The target is a DNA-binding protein from Bacteria, and the binder is a 78-residue minibinder.

Target sequence: METLALTPKDVIERYPALTRSEGTLANWRNRKIGPRYFRIGRRVVYRPSDIENFLFHAPVMTSDSLED

Starting binder sequence, the first baseline: SILAESYYRALANPEIPDQVRIDIVKGMGDAMRDGAISPREVRIIAKKILKRPISPELRKEVEKVLADAEKMILEQNQ

Structures and outcomes alike are computed: they give a prediction model's reading of the interface, and nothing here was measured in a laboratory.

### Step 1: positions 6 and 16

Two mutations, S to Q at position 6 and I to L at position 16, gave a design that was superior to the baseline by the score, and both were carried forward. Position 6 is in the binder's first helix, where S6 had only grazed the target's A17 and F56; Q6 packed against F56. Position 16, in the loop after that helix, kept its contacts with target F54 and L55. The longer Q6 side chain probably helped by covering more of F56, but the two changes were not separated.

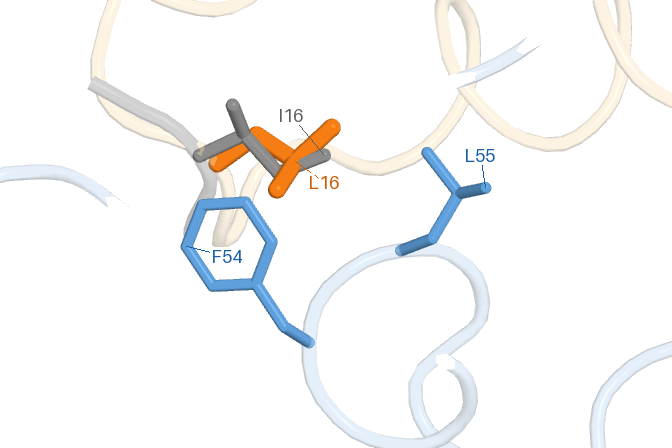
Close-up of I to L at position 16 beside target residues F54 and L55, with the old side chain in gray, the new one in orange and the target in blue. Throughout, dashed lines are the polar contacts of just the one model drawn; some don't hold up in repeat predictions, and the text doesn't count them.

### Step 2: positions 7 and 20

With Y to E at position 7 and V to L at position 20, the design scored far below the baseline, which stayed as it was. In the baseline, Y7 (first helix) lay against target A17, and V20 (second helix) filled a space between target W28, I33 and F54. The variant had no reliably predicted placement, so its contacts cannot be read. One likely factor is that glutamate put a charge where an aromatic ring had met a nonpolar residue; the share owed to L20 is unknown.

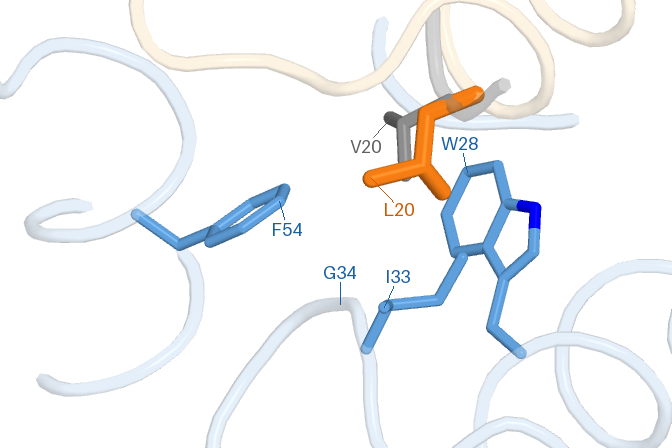
Close-up of V to L at position 20, with target residues W28, I33, G34 and F54.

### Step 3: positions 6, 20 and 48

Q to V at position 6, V to L at position 20 and K to V at position 48 were combined, and the result underperformed the baseline in silico by a wide margin. None of the three was kept. Q6 had packed on target F56, V20 on W28, I33 and F54, and K48, in the third helix, on L66. Again the model settled on no dependable arrangement. L20 was common to this step and the previous one, which casts some suspicion on it, though its partners differed and neither step tested it alone.

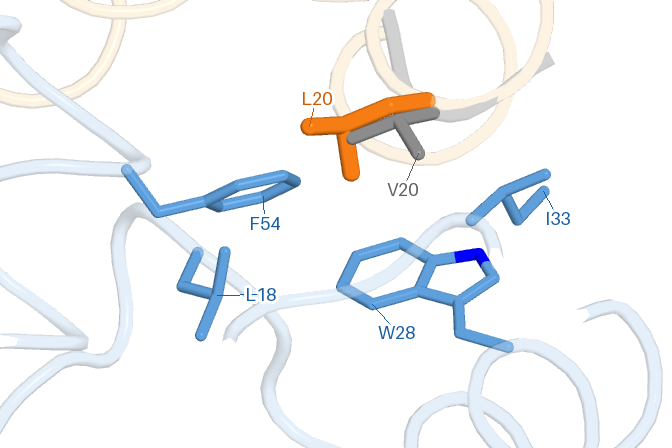
Close-up of V to L at position 20, the variant laid onto the earlier design's pose, near target residues L18, W28, I33 and F54.

### Step 4: positions 9 and 27

The mutations were R to W at position 9 and G to W at position 27; by the score, the pair was far inferior to the baseline, which was retained. R9, in the first helix, had lain along target F56, while G27, in the second helix, had come only loosely near target R20. No trustworthy pose emerged for the variant. Two bulky tryptophans replaced a flexible charged side chain and a residue with no side chain at all, so a poor fit is a reasonable inference, but not one the contacts can confirm.

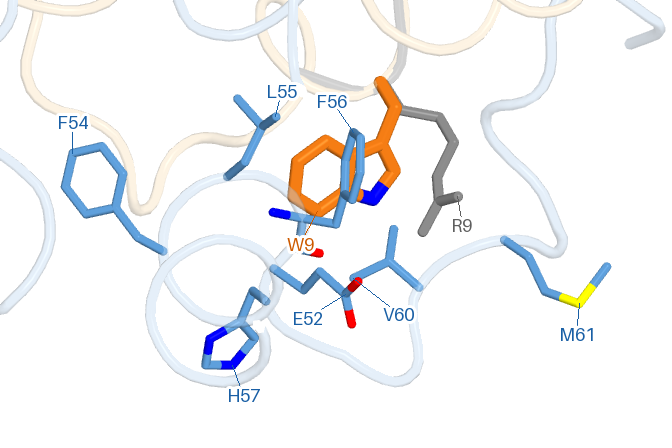
Close-up of R to W at position 9, the variant laid onto the earlier design's pose, with target residues including F54, L55, F56 and H57.

### Step 5: positions 19 and 23

Q to Y at position 19 and D to N at position 23, both in the second helix, produced a design that scored below the baseline, and neither was adopted. Y19 still packed on target I33, as Q19 had. D23 had hydrogen-bonded to target W28 and packed on T24 and W28; N23 kept only the packing on W28. Elsewhere, binder N13 gained a hydrogen bond to the backbone of target H57, while L3, Y8 and P17 each lost a packing contact. Losing aspartate's charge, and with it the bond to W28, probably contributed.

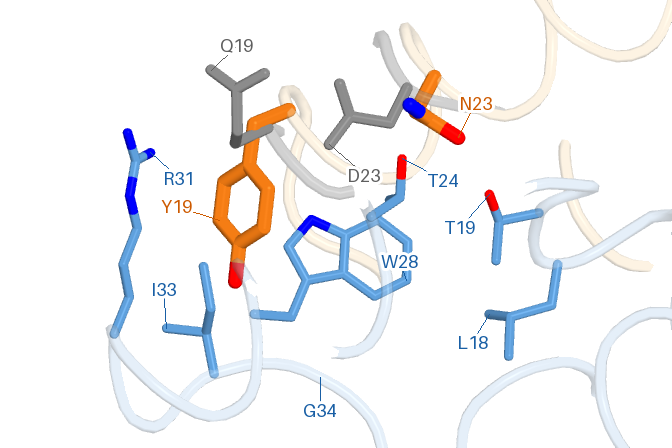
Close-up of D to N at position 23 and Q to Y at position 19, with target residues including T24, W28 and I33.

### Step 6: positions 16 and 20

Next came L to H at position 16 together with V to A at position 20, a pair that scored far below the baseline and was dropped. L16 had packed on target F54 and L55, and V20 on W28, I33 and F54, so both mutations fell on the same nonpolar patch. The variant's interface was not confidently predicted. Histidine is more polar than leucine and alanine is smaller than valine, so weaker nonpolar packing is the likely problem, with the blame undivided.

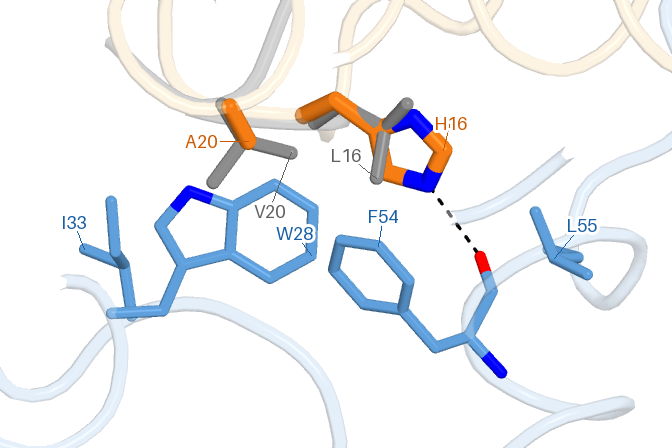
Close-up of V to A at position 20 and L to H at position 16, with target residues W28, I33, F54 and L55.

### Step 7: positions 7, 9 and 24

Y to M at position 7, R to M at position 9 and I to F at position 24 went in together. The triple mutant underperformed the baseline heavily in silico, and the baseline stood. Y7 had packed on target A17 and R9 on target F56; I24, in the second helix, had made only slight contact with A17, L18 and L55. With no dependable pose, the cause stays open. The mutations did remove an aromatic ring and a positive charge from the first helix, and either loss could matter.

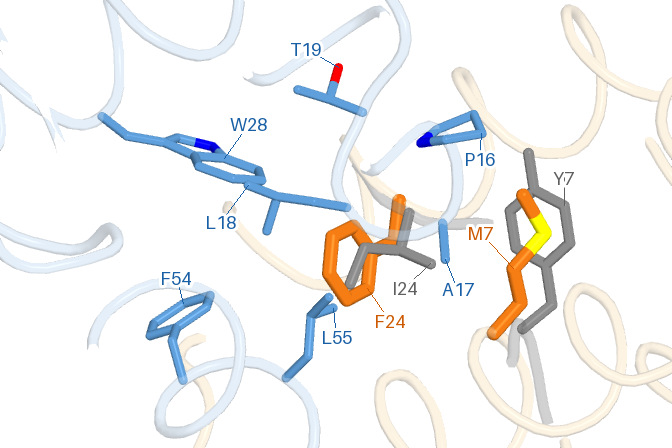
Close-up of I to F at position 24 and Y to M at position 7, with target residues including P16, A17, L18 and L55.

### Step 8: positions 15 and 62

E to Y at position 15 and V to L at position 62 outperformed the baseline in silico, and both joined it. E15, in the loop after the first helix, had hydrogen-bonded to target H57 and packed on it. Y15 gave up the hydrogen bond but kept the packing. Position 62, in the fourth helix, had no lasting target contact before or after. An aromatic ring resting on histidine is a plausible gain, though an effect of L62 within the binder cannot be excluded.

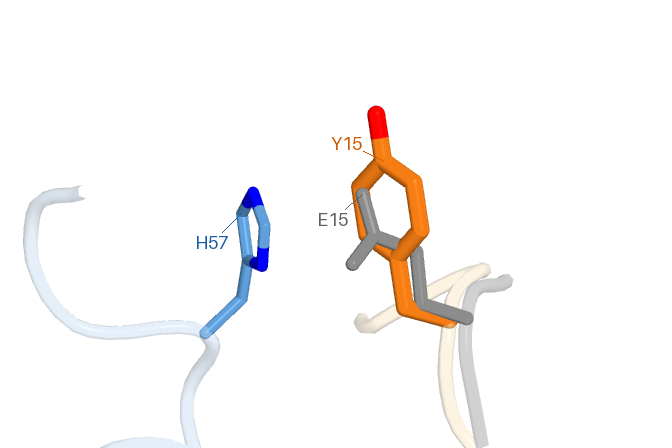
Close-up of E to Y at position 15 beside target residue H57.

### Step 9: positions 7 and 9

This step paired Y to F at position 7 with R to E at position 9, and by the score the design was far inferior to the baseline, which did not change. Here the pose was readable: F7 still packed on target A17, and E9 still packed on target F56, just as Y7 and R9 had. The listed contacts therefore do not explain the drop. What did change was the loss of tyrosine's hydroxyl and the reversal of charge at position 9, and their effects cannot be told apart.

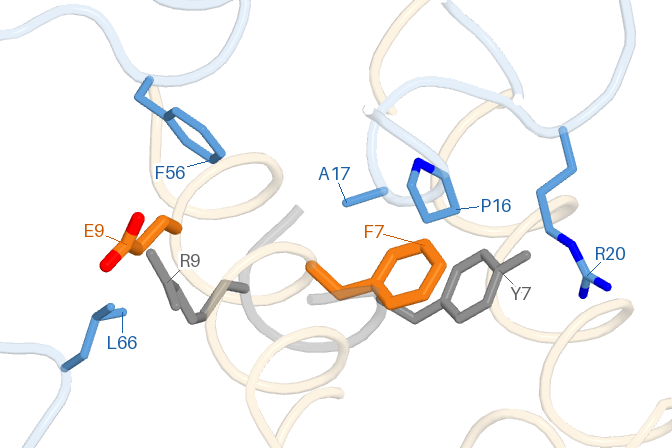
Close-up of Y to F at position 7 and R to E at position 9, with target residues P16, A17, R20, F56 and L66.

### Step 10: positions 8 and 30

Y to F at position 8 and D to E at position 30 scored above the baseline and were carried forward. In the baseline at this point, Y8, in the first helix, held no lasting contact with the target; F8 packed on target S65 and L66. Position 30, in the second helix, stayed only loosely near target R20. The likeliest reason is that phenylalanine, without the hydroxyl, suits a nonpolar neighbor such as L66.

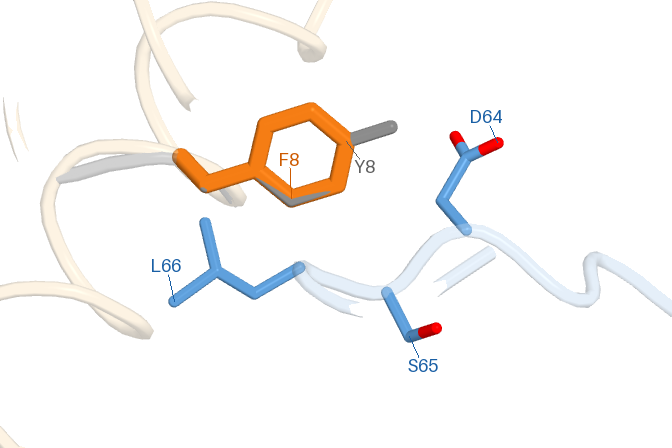
Close-up of Y to F at position 8, the old binder laid onto the new pose, with target residues D64, S65 and L66.

### Step 11: positions 7 and 23

With Y to I at position 7 and D to L at position 23, the design fell far below the baseline by the score, and neither mutation was kept. Y7 now hydrogen-bonded to the backbone of target P16 as well as packing on A17, and D23 hydrogen-bonded to target W28 and packed on it. Isoleucine and leucine cannot form such side-chain hydrogen bonds, which probably hurt. The variant's own pose was too uncertain to show what replaced them.

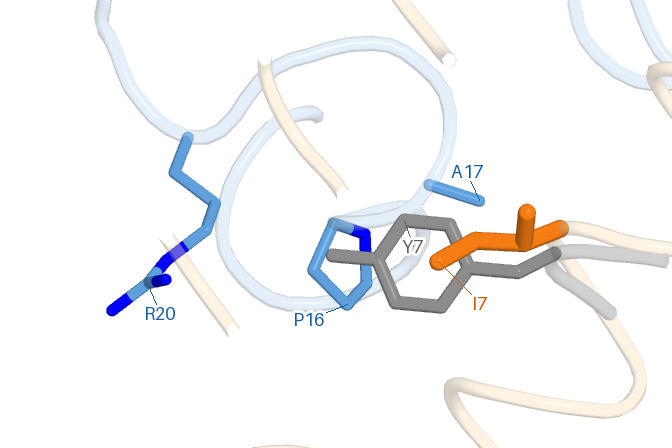
Close-up of Y to I at position 7, with target residues P16, A17 and R20.

### Step 12: positions 23 and 31

D to A at position 23 and A to W at position 31, both in the second helix, left the design far inferior to the baseline by the score, so the baseline was unchanged. W31 looked productive: it packed on target P16 and R20 and hydrogen-bonded to the backbone of P16, where A31 had only packed on R20. Binder residues A10, Q19 and E30 also gained contacts. A23, however, merely grazed W28 and had lost the hydrogen bond. That loss is the likelier cause, though this step alone cannot prove it.

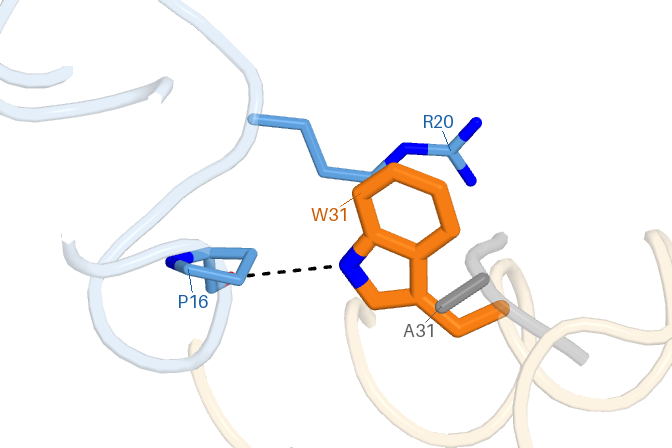
Close-up of A to W at position 31, with target residues P16 and R20.

### Step 13: positions 57 and 74

E to K at position 57 and L to K at position 74, both in the fourth helix, scored level with the baseline, and the baseline was kept. Neither position had a lasting contact with the target before or after the change. That fits the flat outcome: these side chains appear to lie outside the interface, where added positive charge made little predicted difference.

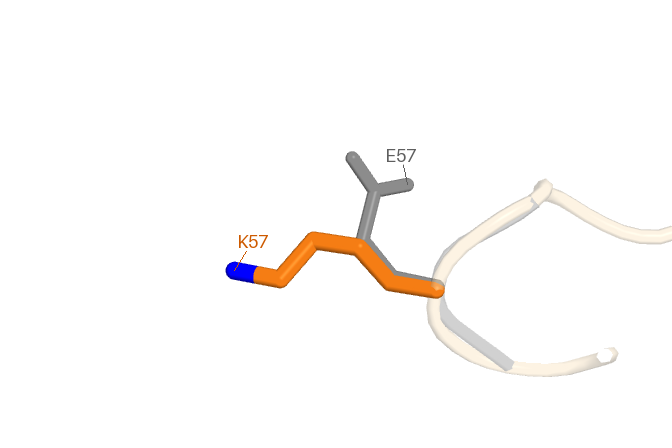
Close-up of E to K at position 57, the old binder laid onto the new pose, with no target residue close enough to be drawn.

### Step 14: positions 23, 31 and 38

D to A at position 23 and A to W at position 31 returned, now with S to K at position 38. The trio underperformed the baseline in silico by a wide margin, and none was adopted. W31 made the same contacts with target P16 and R20 as in step 12, and A23 again lacked the hydrogen bond to W28. K38, in the loop after the second helix, did not touch the target. Binder P17 and V20 also lost their packing on target I33. The missing aspartate remains the leading suspect.

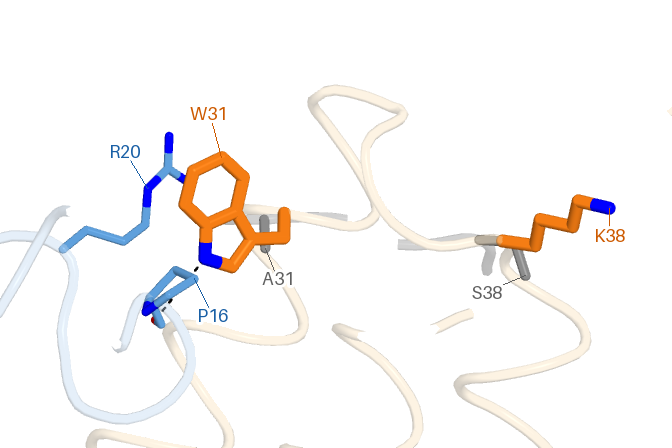
Close-up of A to W at position 31 and S to K at position 38, with target residues P16 and R20.

### Step 15: positions 12, 31 and 36

A to S at position 12, A to W at position 31 and A to G at position 36 gave a design superior to the baseline by the score, and all three were carried forward. D23 was left intact this time. W31 again packed on target P16 and R20 and hydrogen-bonded to the backbone of P16, while E30 formed a salt bridge with R20. Positions 12 and 36 did not touch the target. Set beside steps 12 and 14, this suggests that W31 is welcome and that D23A did the harm, although the accompanying mutations differed.

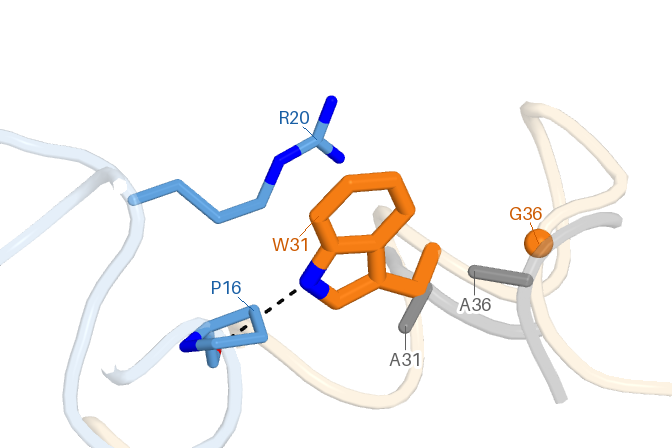
Close-up of A to W at position 31 and A to G at position 36, with target residues P16 and R20.

### Step 16: positions 3 and 48

L to F at position 3 and K to E at position 48 scored below the baseline, which was kept. L3, near the start of the first helix, had packed on target P16 and A17; F3 kept only P16. K48 had formed a salt bridge with target D68, and E48 made no lasting contact. Two negative charges repel, so the swap at 48 is a likely contributor. D23 and E30 also lost some of their contacts, for reasons the model does not make plain.

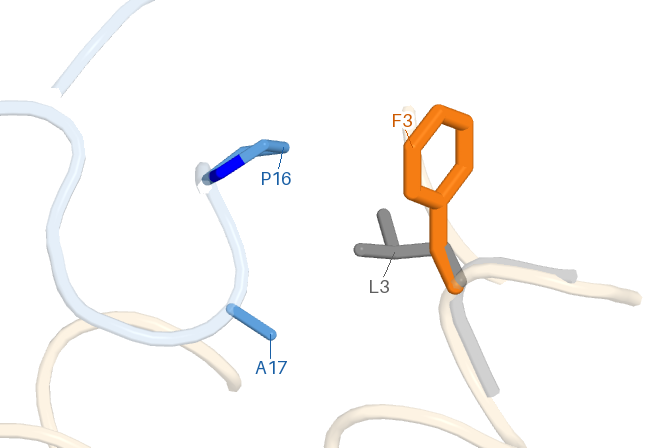
Close-up of L to F at position 3, with target residues P16 and A17.

### Step 17: positions 6 and 15

Q to F at position 6 and Y to W at position 15 scored far below the baseline, so neither was adopted. F6 reached more of the target than Q6 had, packing on A17, L18, L55 and F56. W15, in contrast, only skimmed H57 and P59, where Y15 had packed on H57. Nearby, L3 lost P16, A10 lost L55, and the hydrogen bond from Y7 moved from the backbone of P16 to that of A17. The larger ring at position 6 may have disturbed its neighbors, so extra contacts there did not amount to a better design.

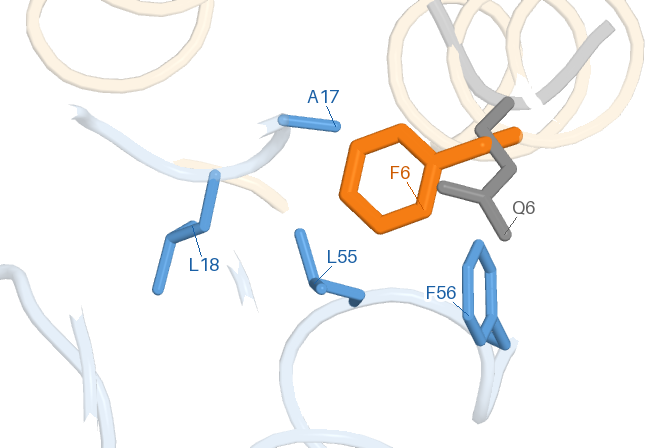
Close-up of Q to F at position 6, with target residues A17, L18, L55 and F56.

### Final design

The best design overall was the one from step 15, which scored far above the starting design and had a confidently predicted interface. It carries S6Q, Y8F, A12S, E15Y, I16L, D30E, A31W, A36G and V62L.

Final binder sequence: SILAEQYFRALSNPYLPDQVRIDIVKGMGEWMRDGGISPREVRIIAKKILKRPISPELRKELEKVLADAEKMILEQNQ

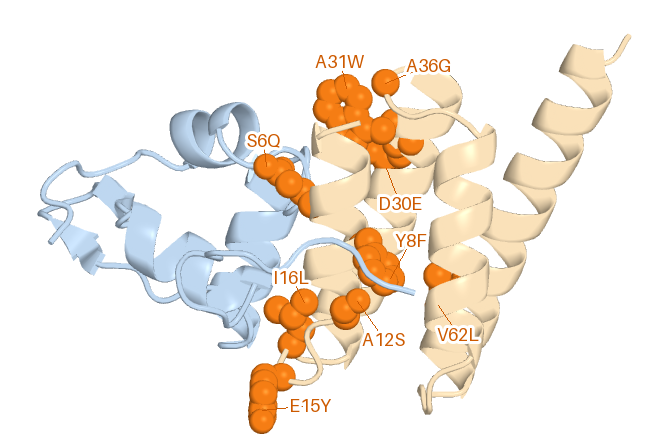
The whole final complex, with the target in pale blue, the binder in pale orange and the side chains that differ from the start as orange spheres.

### What this target wants from a binder

The predictions favor a first helix that lays L3 and Y7 over target P16 and A17, with Q6, R9 and A10 along F56. Y7 should probably stay tyrosine: E, M, F and I all came with large drops, though always beside another mutation. The same caution applies to R9, where W, M and E fared no better. At position 6, glutamine is favored over serine, valine or phenylalanine, and at position 8 a phenylalanine facing L66 looks suitable.

In the loop that follows, an aromatic tyrosine at 15 suits H57, and a nonpolar leucine at 16 suits F54. In the second helix, V20 sits among W28, I33 and F54, and neither leucine nor alanine was tolerated in the combinations tried. D23 should keep its negative charge and its hydrogen bond to W28; N, A and L all accompanied losses. Target R20 calls for acidic partners, met by E30 and D34, and W31 adds contact with both P16 and R20. K48 in the third helix pairs with D68, so an acidic residue there is best avoided.

Most mutations were tested in company, so these are leanings, not proofs. The broad pattern is nonpolar or aromatic side chains over the target's nonpolar patches, opposite charges at R20 and D68, and little to be expected from positions that never touch the target.